Side-chain changes in a minibinder against UPF0235 protein EON61_02940

The surface covered by the binder comprised the end of one helix, the alanine-rich face of another and a charged C-terminal tail. It belonged to UPF0235 protein EON61_02940, from unclassified Alphaproteobacteria, and the 78-residue minibinder met it mainly with a four-stranded sheet. All structures here were computed, and the binding outcomes were predicted from those models, not measured.

Target sequence: MTTPCWRLVPGGAELRVRAQPNASKDAIEGQGEDASGQTYLKVRVRAVPEKGKANAAIEKLLARALGLAGSAVAIEKGETQRIKTVRISADGSIGAAIQALLDARDDR

Starting binder: SYEVYRYRSPNIRAVYVLENGRLSRAYVFDKRARDFGAAAYDPKKREFKALFKKYSPEVAREIQRGKREVEREVRRQQ

A model of the two together, with the target as the first chain:
């Protein structure tokens, strides 16, 4: 059994993301898992991994994918690390949207 | 209250969301473009409008087909 990389919280959700900067395009690539069994949403952005640029691109990509305003998505933890915690401000249906992102590369 | 319906077809995987029994949002993975997007339901036009992305005609037809399947399921519950 894998532990979910997201949870509902007051006012929205928290989501664990693994970012790959310097990519050929911005993309959401579904759920991944590291060797320790920790799971995350895989995200690629073109932006360089310099202070703030990759983070802003990640926030924008997720907000667009979820149909939310840019201010609704903010990185809370891991600003200088590849594994980040993202806060999403939204109503309770947001869990269904997040699960759809996690399934992005699943053919099922 | 929120209800969720999953839909799969050759070119998409989609999740349709109902709020209080009414269509509200769709979250669509476009398998060919390998791209994810959200659409909001327009009750006047009875169709989903993509928020940040245009879909190819094939994907748009599949989204509409999924919507009709959800509508049929909702009517059966009434």
């Amino acid at each position: 059994m894998t532990t979910p990389c997201w949870r509902l919280v007051p006012g929205g959700a928290e989501l664990r993301v693994r970012a790959q900067p310097n990519a050929s395009k911005d993309a959401i690539e579904g759920q991944g898992e590291d060797a320790s069994g920790q799971t995350y949403l895989k995200v690629r952005v073109r932006a360089v991994p310099e202070k703030g640029k990759a983070n802003a691109a990640i926030e924008k990509l997720l907000a667009r994918a979820l149909g939310l305003a840019g201010s609704a998505v903010a990185i809370e933890k891991g600003e200088t690390q590849r594994i980040k915690t993202v806060r999403i401000s939204a109503d309770g249906s947001i869990g269904a949207a997040i699960q759809a992102l996690l399934d992005a590369r699943d053919d099922r | 209250s929120y209800e969720v319906y999953r839909y799969r077809s050759p070119n998409i995987r989609a999740v349709y969301v109902l709020e209080n029994g009414r269509l509200s949002r769709a979250y669509v993975f476009d398998k060919r473009a390998r791209d994810f997007g959200a659409a909001a339901y327009d009750p006047k036009k009875r169709e989903f409008k993509a928020l940040f992305k245009k879909y190819s005609p094939e994907v748009a037809r599949e989204i509409q087909r999924g919507k009709r399947e959800v509508e049929r399921e909702v009517r059966r519950q009434q």

Each variant was built on, and compared with, the best design so far, called the baseline. Changes always refer to the binder.

1. R8→Q in the first strand was combined with R13→W in the second. R8 had hydrogen-bonded to the backbone of target D107 and R108, while R13 had bonded to the backbone of target D103 and D106 and formed a salt bridge with D107. The calculation disfavored the pair, and the baseline stood. Q8 made no lasting contact, and W13 merely rested against target D103. Losing polar bonds to the tail probably hurt, though the cost could not be divided between the changes.

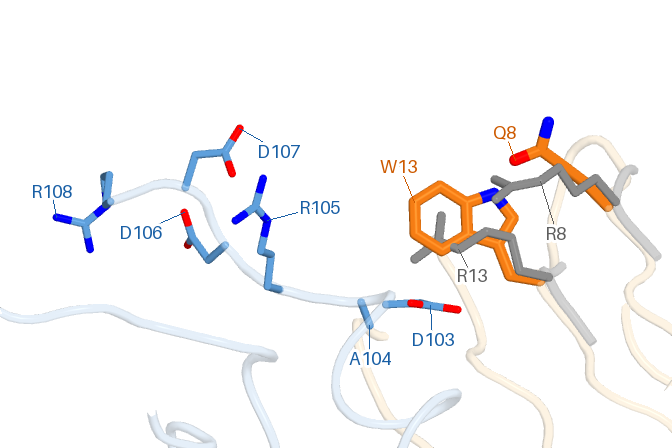
R8→Q and R13→W beside target D103 to R108, with old side chains in gray, new ones in orange and target residues in blue. Dashes in these pictures mark polar contacts in a single prediction; the text goes by what most predictions agree on, which may be fewer bonds.

2. E19→K reversed a charge in the second strand, where the glutamate had sat close to the likewise negative target D91. Predicted affinity rose, and K19 was carried forward. The lysine only grazed D91 in this model, so relief of repulsion seemed a likelier explanation than a firm new bond.

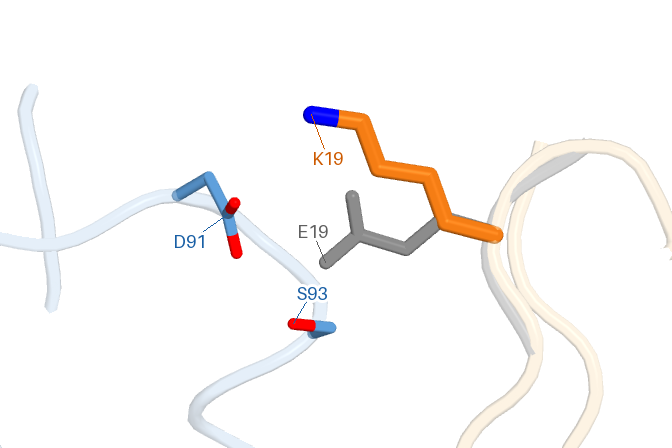
E19→K with target D91 and S93.

3. R25→K altered a third-strand arginine that had hydrogen-bonded to the backbone of target L66 and G67. This variant was predicted to bind more weakly and was set aside. The lysine kept the bond to G67 but lost L66. Since the charge was unchanged, the broad guanidinium group presumably mattered, being able to span neighboring backbone carbonyls.

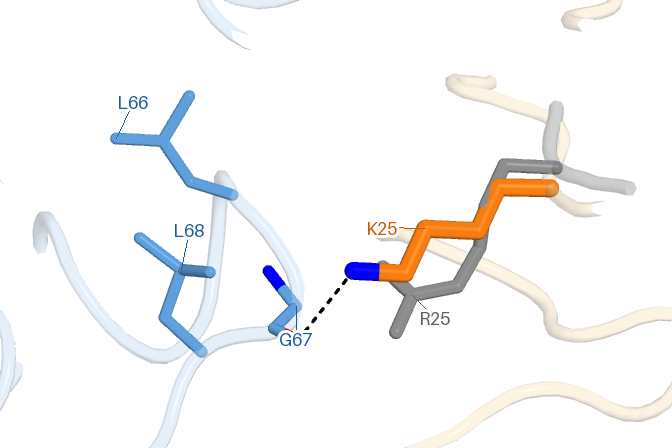
R25→K with target L66, G67 and L68.

4. F36→K replaced a fourth-strand ring that had nestled against target A65, A100 and L101, bridging the two helices. The calculation strongly disfavored it, and F36 stayed. No reliable placement of the binder emerged, so new contacts could not be assigned. Exchanging a ring for a charge on this nonpolar patch was plausibly costly.

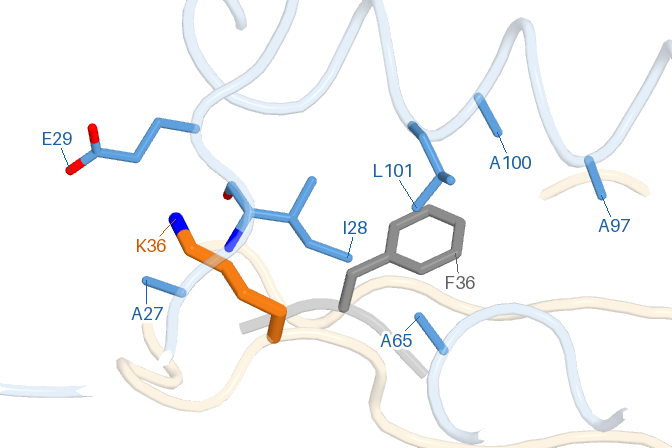
F36→K laid onto the earlier design's pose, with target residues including A65, A100 and L101.

5. F36→V put a small, branched hydrocarbon in place of the same ring against target A65, A100 and L101. Predicted affinity fell sharply, and the change was dropped. Valine reached only L101, and a new contact between binder F29 and target R105 did not compensate. Nonpolar character alone was apparently insufficient without the size and shape of the ring.

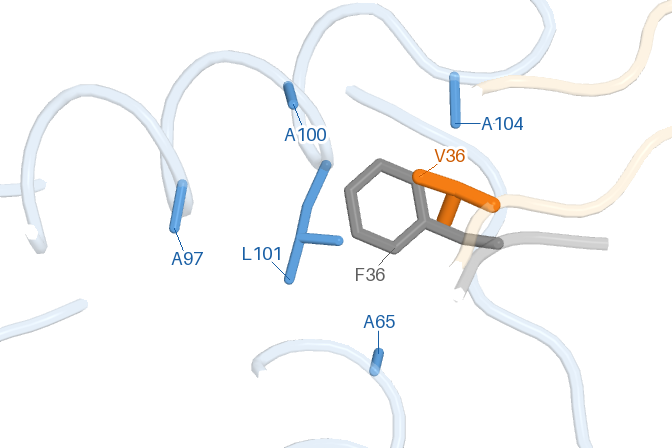
F36→V with target A65, A97, A100, L101 and A104.

6. R34→D reversed a fourth-strand charge that had lain near the positive target R105. The change was predicted to stabilize the complex and joined the baseline. D34 formed a salt bridge with R105, and binder F29 also settled against that arginine. Turning a repulsion into an attraction was the likely source of the gain.

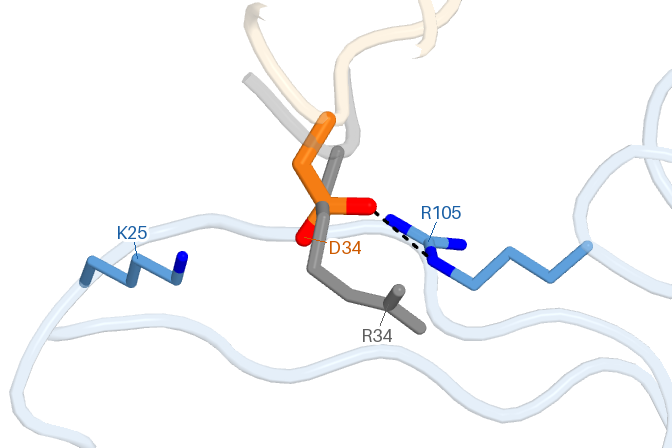
R34→D with target K25 and R105.

7. K19→E was paired with F36→H. In the current baseline K19 had formed a salt bridge with target D91, and F36 still covered target A65, A100 and L101. The variant was predicted to bind more weakly, so neither change was kept. The binder shifted, E19 again faced the like charge of D91, and H36 touched target A65 and L101 and hydrogen-bonded to R105. The restored repulsion probably contributed, leaving the histidine's own effect uncertain. The loss was nevertheless smaller than with lysine or valine at position 36, perhaps because a flat ring remained.

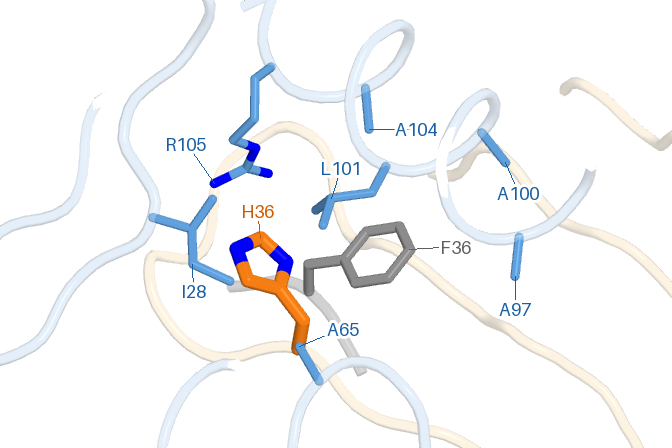
F36→H with target residues including A65, A100, L101 and R105.

8. V15→I enlarged a second-strand side chain that had rested on target A100. Predicted affinity was essentially unchanged, and the baseline retained valine. Isoleucine touched target A96 as well as A100. There seemed to be room for the extra carbon, but little to gain from it.

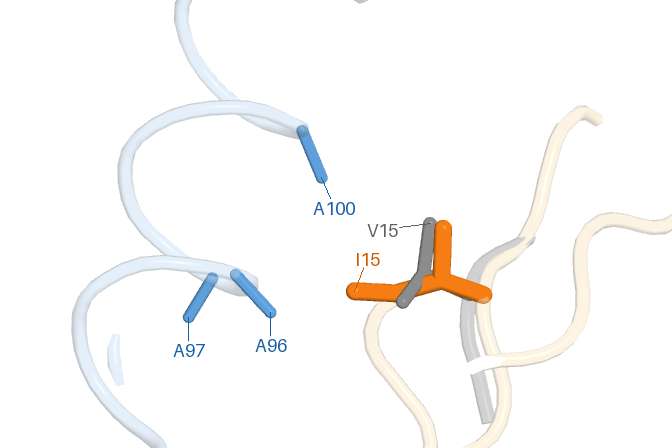
V15→I with target A96, A97 and A100.

9. F36→M substituted a long, flexible, nonpolar chain for the ring on target A65, A100 and L101. It was predicted to destabilize the complex substantially and was discarded. Methionine lay against target L101 and A104 but left A65 and A100, and binder R25 lost its bond to target G67. Like valine, it apparently could not bridge the helices as the rigid ring had.

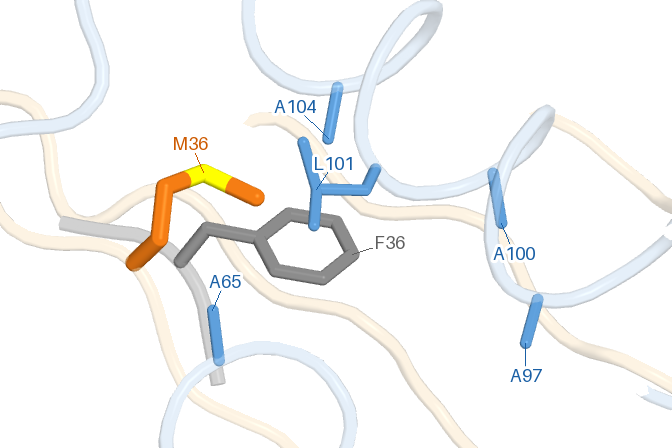
F36→M with target A65, A97, A100, L101 and A104.

10. R13→N was made together with Q64→E in the binder's helix. R13 had bonded to the backbone of target D103 and D106, whereas binder Q64 had no persistent contact. The calculation favored this variant, which became the baseline. N13 hydrogen-bonded to target D107 and the backbone of A104, while E64 remained off the interface. Binder R6 and R8 gained backbone bonds to target R108 and D106, respectively, and binder D34 added a salt bridge with target K25. The shorter asparagine may have let the tail settle better, but neither change was tested alone.

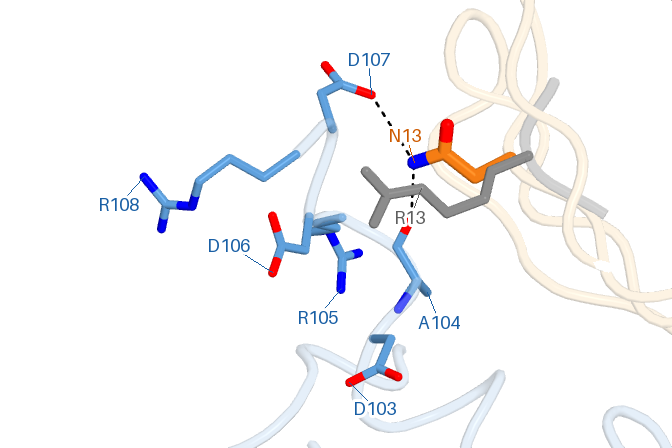
R13→N with target D103 to R108.

11. F36→Q introduced a neutral amide where the ring now contacted target A65, A100, L101 and A104. Binding was predicted to be much weaker, and the baseline was retained. The model gave no trustworthy arrangement of the complex. Even without a charge, a flexible polar chain seemed a poor substitute for an aromatic face.

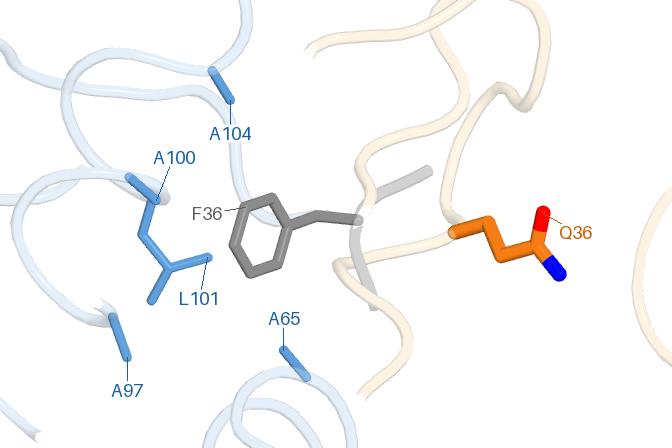
F36→Q laid onto the earlier design's pose, with target A65, A97, A100, L101 and A104.

12. F29→K changed a third-strand ring that had lain against target A104 and R105. Predicted affinity dropped steeply, so F29 remained. The lysine hydrogen-bonded to the backbone of A104, but the ring's packing was gone, as were the bonds from binder R6, R8 and N13 to the target backbone. The ring may have supported the start of the tail and thereby the polar network around it.

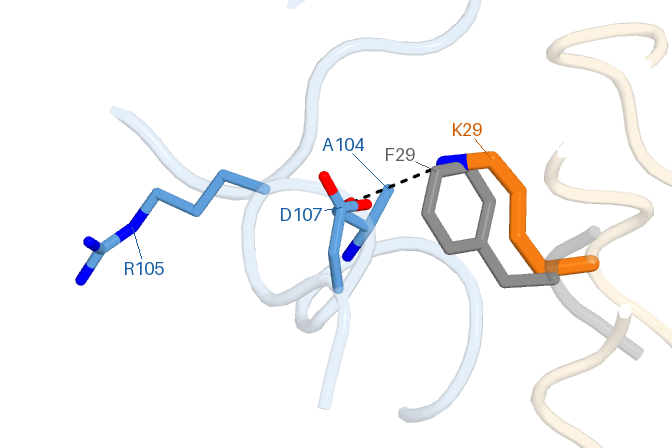
F29→K with target A104, R105 and D107.

13. R6→K in the first strand accompanied A38→L in the fourth. R6 had bonded to the backbone of target R108, while A38 had touched target L66 and shared a backbone-to-backbone hydrogen bond with A65. The pair was heavily disfavored by the calculation and was not kept. The binder moved, leaving K6 against target D103 and L38 against A65 without the backbone bond. Binder K19 and R25 also lost their links to target D91 and G67. Leucine may have pushed the chains apart, although this variant could not separate its effect from the lysine's.

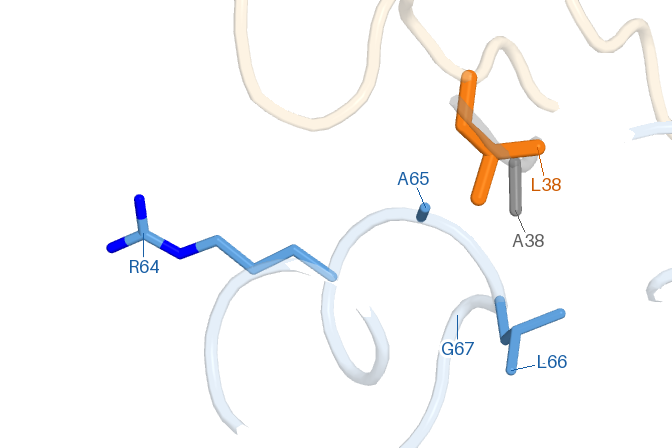
A38→L with target R64, A65, L66 and G67.

14. F29→A was combined with K31→Y in the following loop. F29 had covered target A104 and R105, and K31 had formed a salt bridge with target D107. Predicted affinity fell, and both changes were dropped. A29 touched only A104, and Y31 bonded to the backbone of target D106. The backbone bonds lost in variant 12 disappeared again, consistent with a supporting role for the ring, though the missing salt bridge could also have mattered.

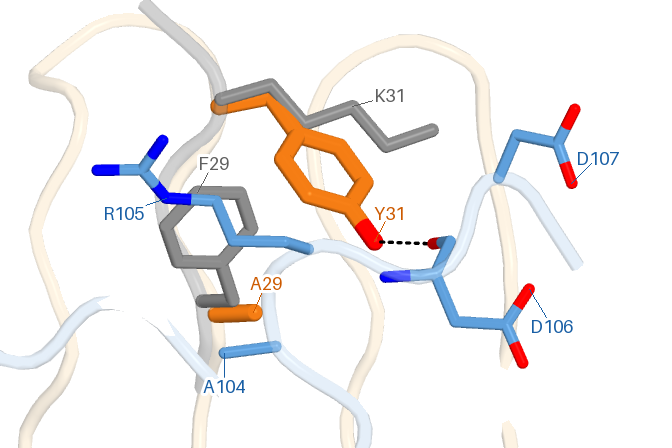
F29→A and K31→Y with target A104, R105, D106 and D107.

15. F52→L replaced a loop ring that had leaned on target R64 and G67. The variant was predicted to bind far more weakly and was not adopted. Leucine found no stable contact, neighboring binder L51 lost target G67, and the distant salt bridge from binder K19 to target D91 broke. The phenylalanine probably anchored this edge of the interface, where glycine leaves the backbone open to a flat ring.

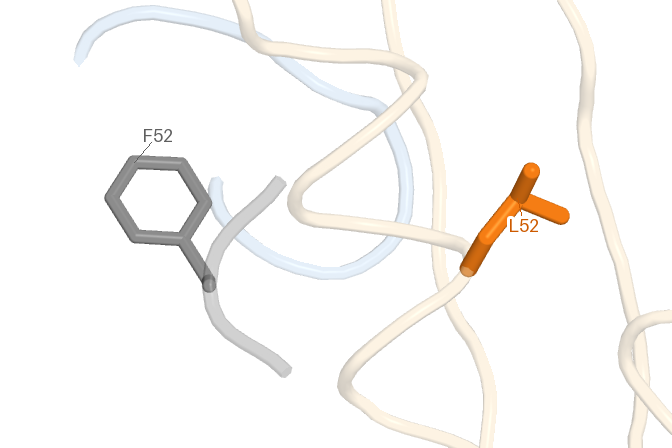
F52→L, with the old binder laid onto the new pose and no target residue near enough to draw.

16. A38→L was next made alone, at the alanine that touched target L66 and bonded through its backbone to A65. It was predicted to destabilize the complex severely, and alanine stayed. The binder could not be placed with confidence. Leucine was thus sufficient for a loss like that in variant 13, probably because so close a backbone approach left no room for a bulky side chain.

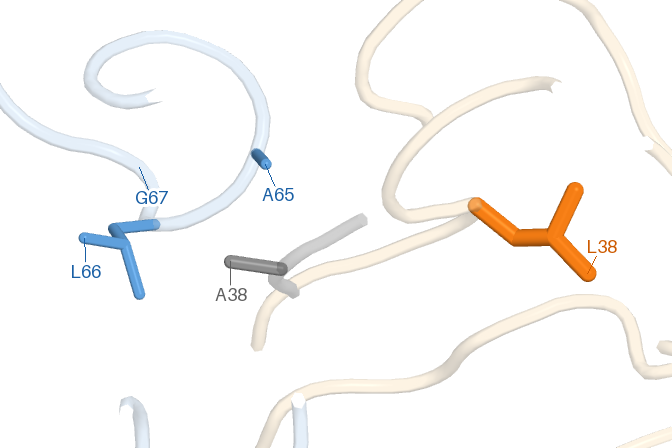
A38→L laid onto the earlier design's pose, with target A65, L66 and G67.

17. F29→L and F52→Y altered the rings lying on target A104 and R105 and on target R64 and G67, respectively. The calculation disfavored the combination by a wide margin, and the baseline held. L29 kept the same partners, while Y52 touched and hydrogen-bonded to R64 but lost G67. The salt bridge from binder K19 to target D91 also vanished. The added hydroxyl may have displaced the ring, or leucine may have fitted less well; the contacts did not settle which.

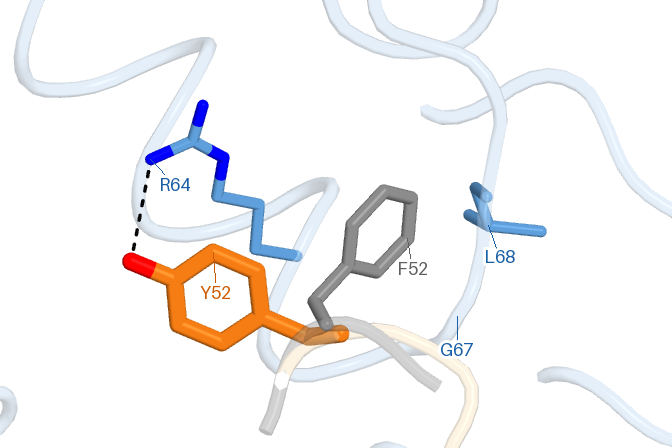
F52→Y with target R64, G67 and L68.

The best design overall was variant 10, carrying R13→N, E19→K, R34→D and Q64→E. It was predicted to bind far more tightly than the starting binder, with a confidently modeled interface.

Final binder: SYEVYRYRSPNINAVYVLKNGRLSRAYVFDKRADDFGAAAYDPKKREFKALFKKYSPEVAREIERGKREVEREVRRQQ

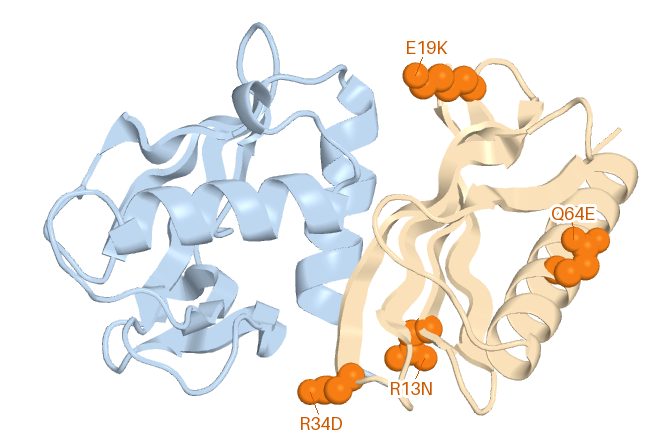
The final complex, with the target in pale blue, the binder in pale orange and side chains differing from the start as orange spheres.

Taken together, the predictions favored an interface carried by phenylalanines: binder F36 across target A65, A100, L101 and A104, F29 on target A104 and R105, and F52 on target R64 and G67. They also favored a small residue at binder position 38, where the backbones met, and arginine at 25 to reach the backbone of target L66 and G67. Valine and isoleucine served about equally at binder position 15.

Around this core, the predictions favored complementary charges, with binder K19 facing target D91 and binder D34 facing target K25 and R105. The target's tail was held by polar side chains, binder R6, R8, N13 and K31, although their separate contributions were not established and N13 was favored only in company with E64. On the computed evidence, the things to avoid were like charges opposite target D91 or R105, bulk at binder position 38, and replacement of the three phenylalanines, even by other nonpolar residues.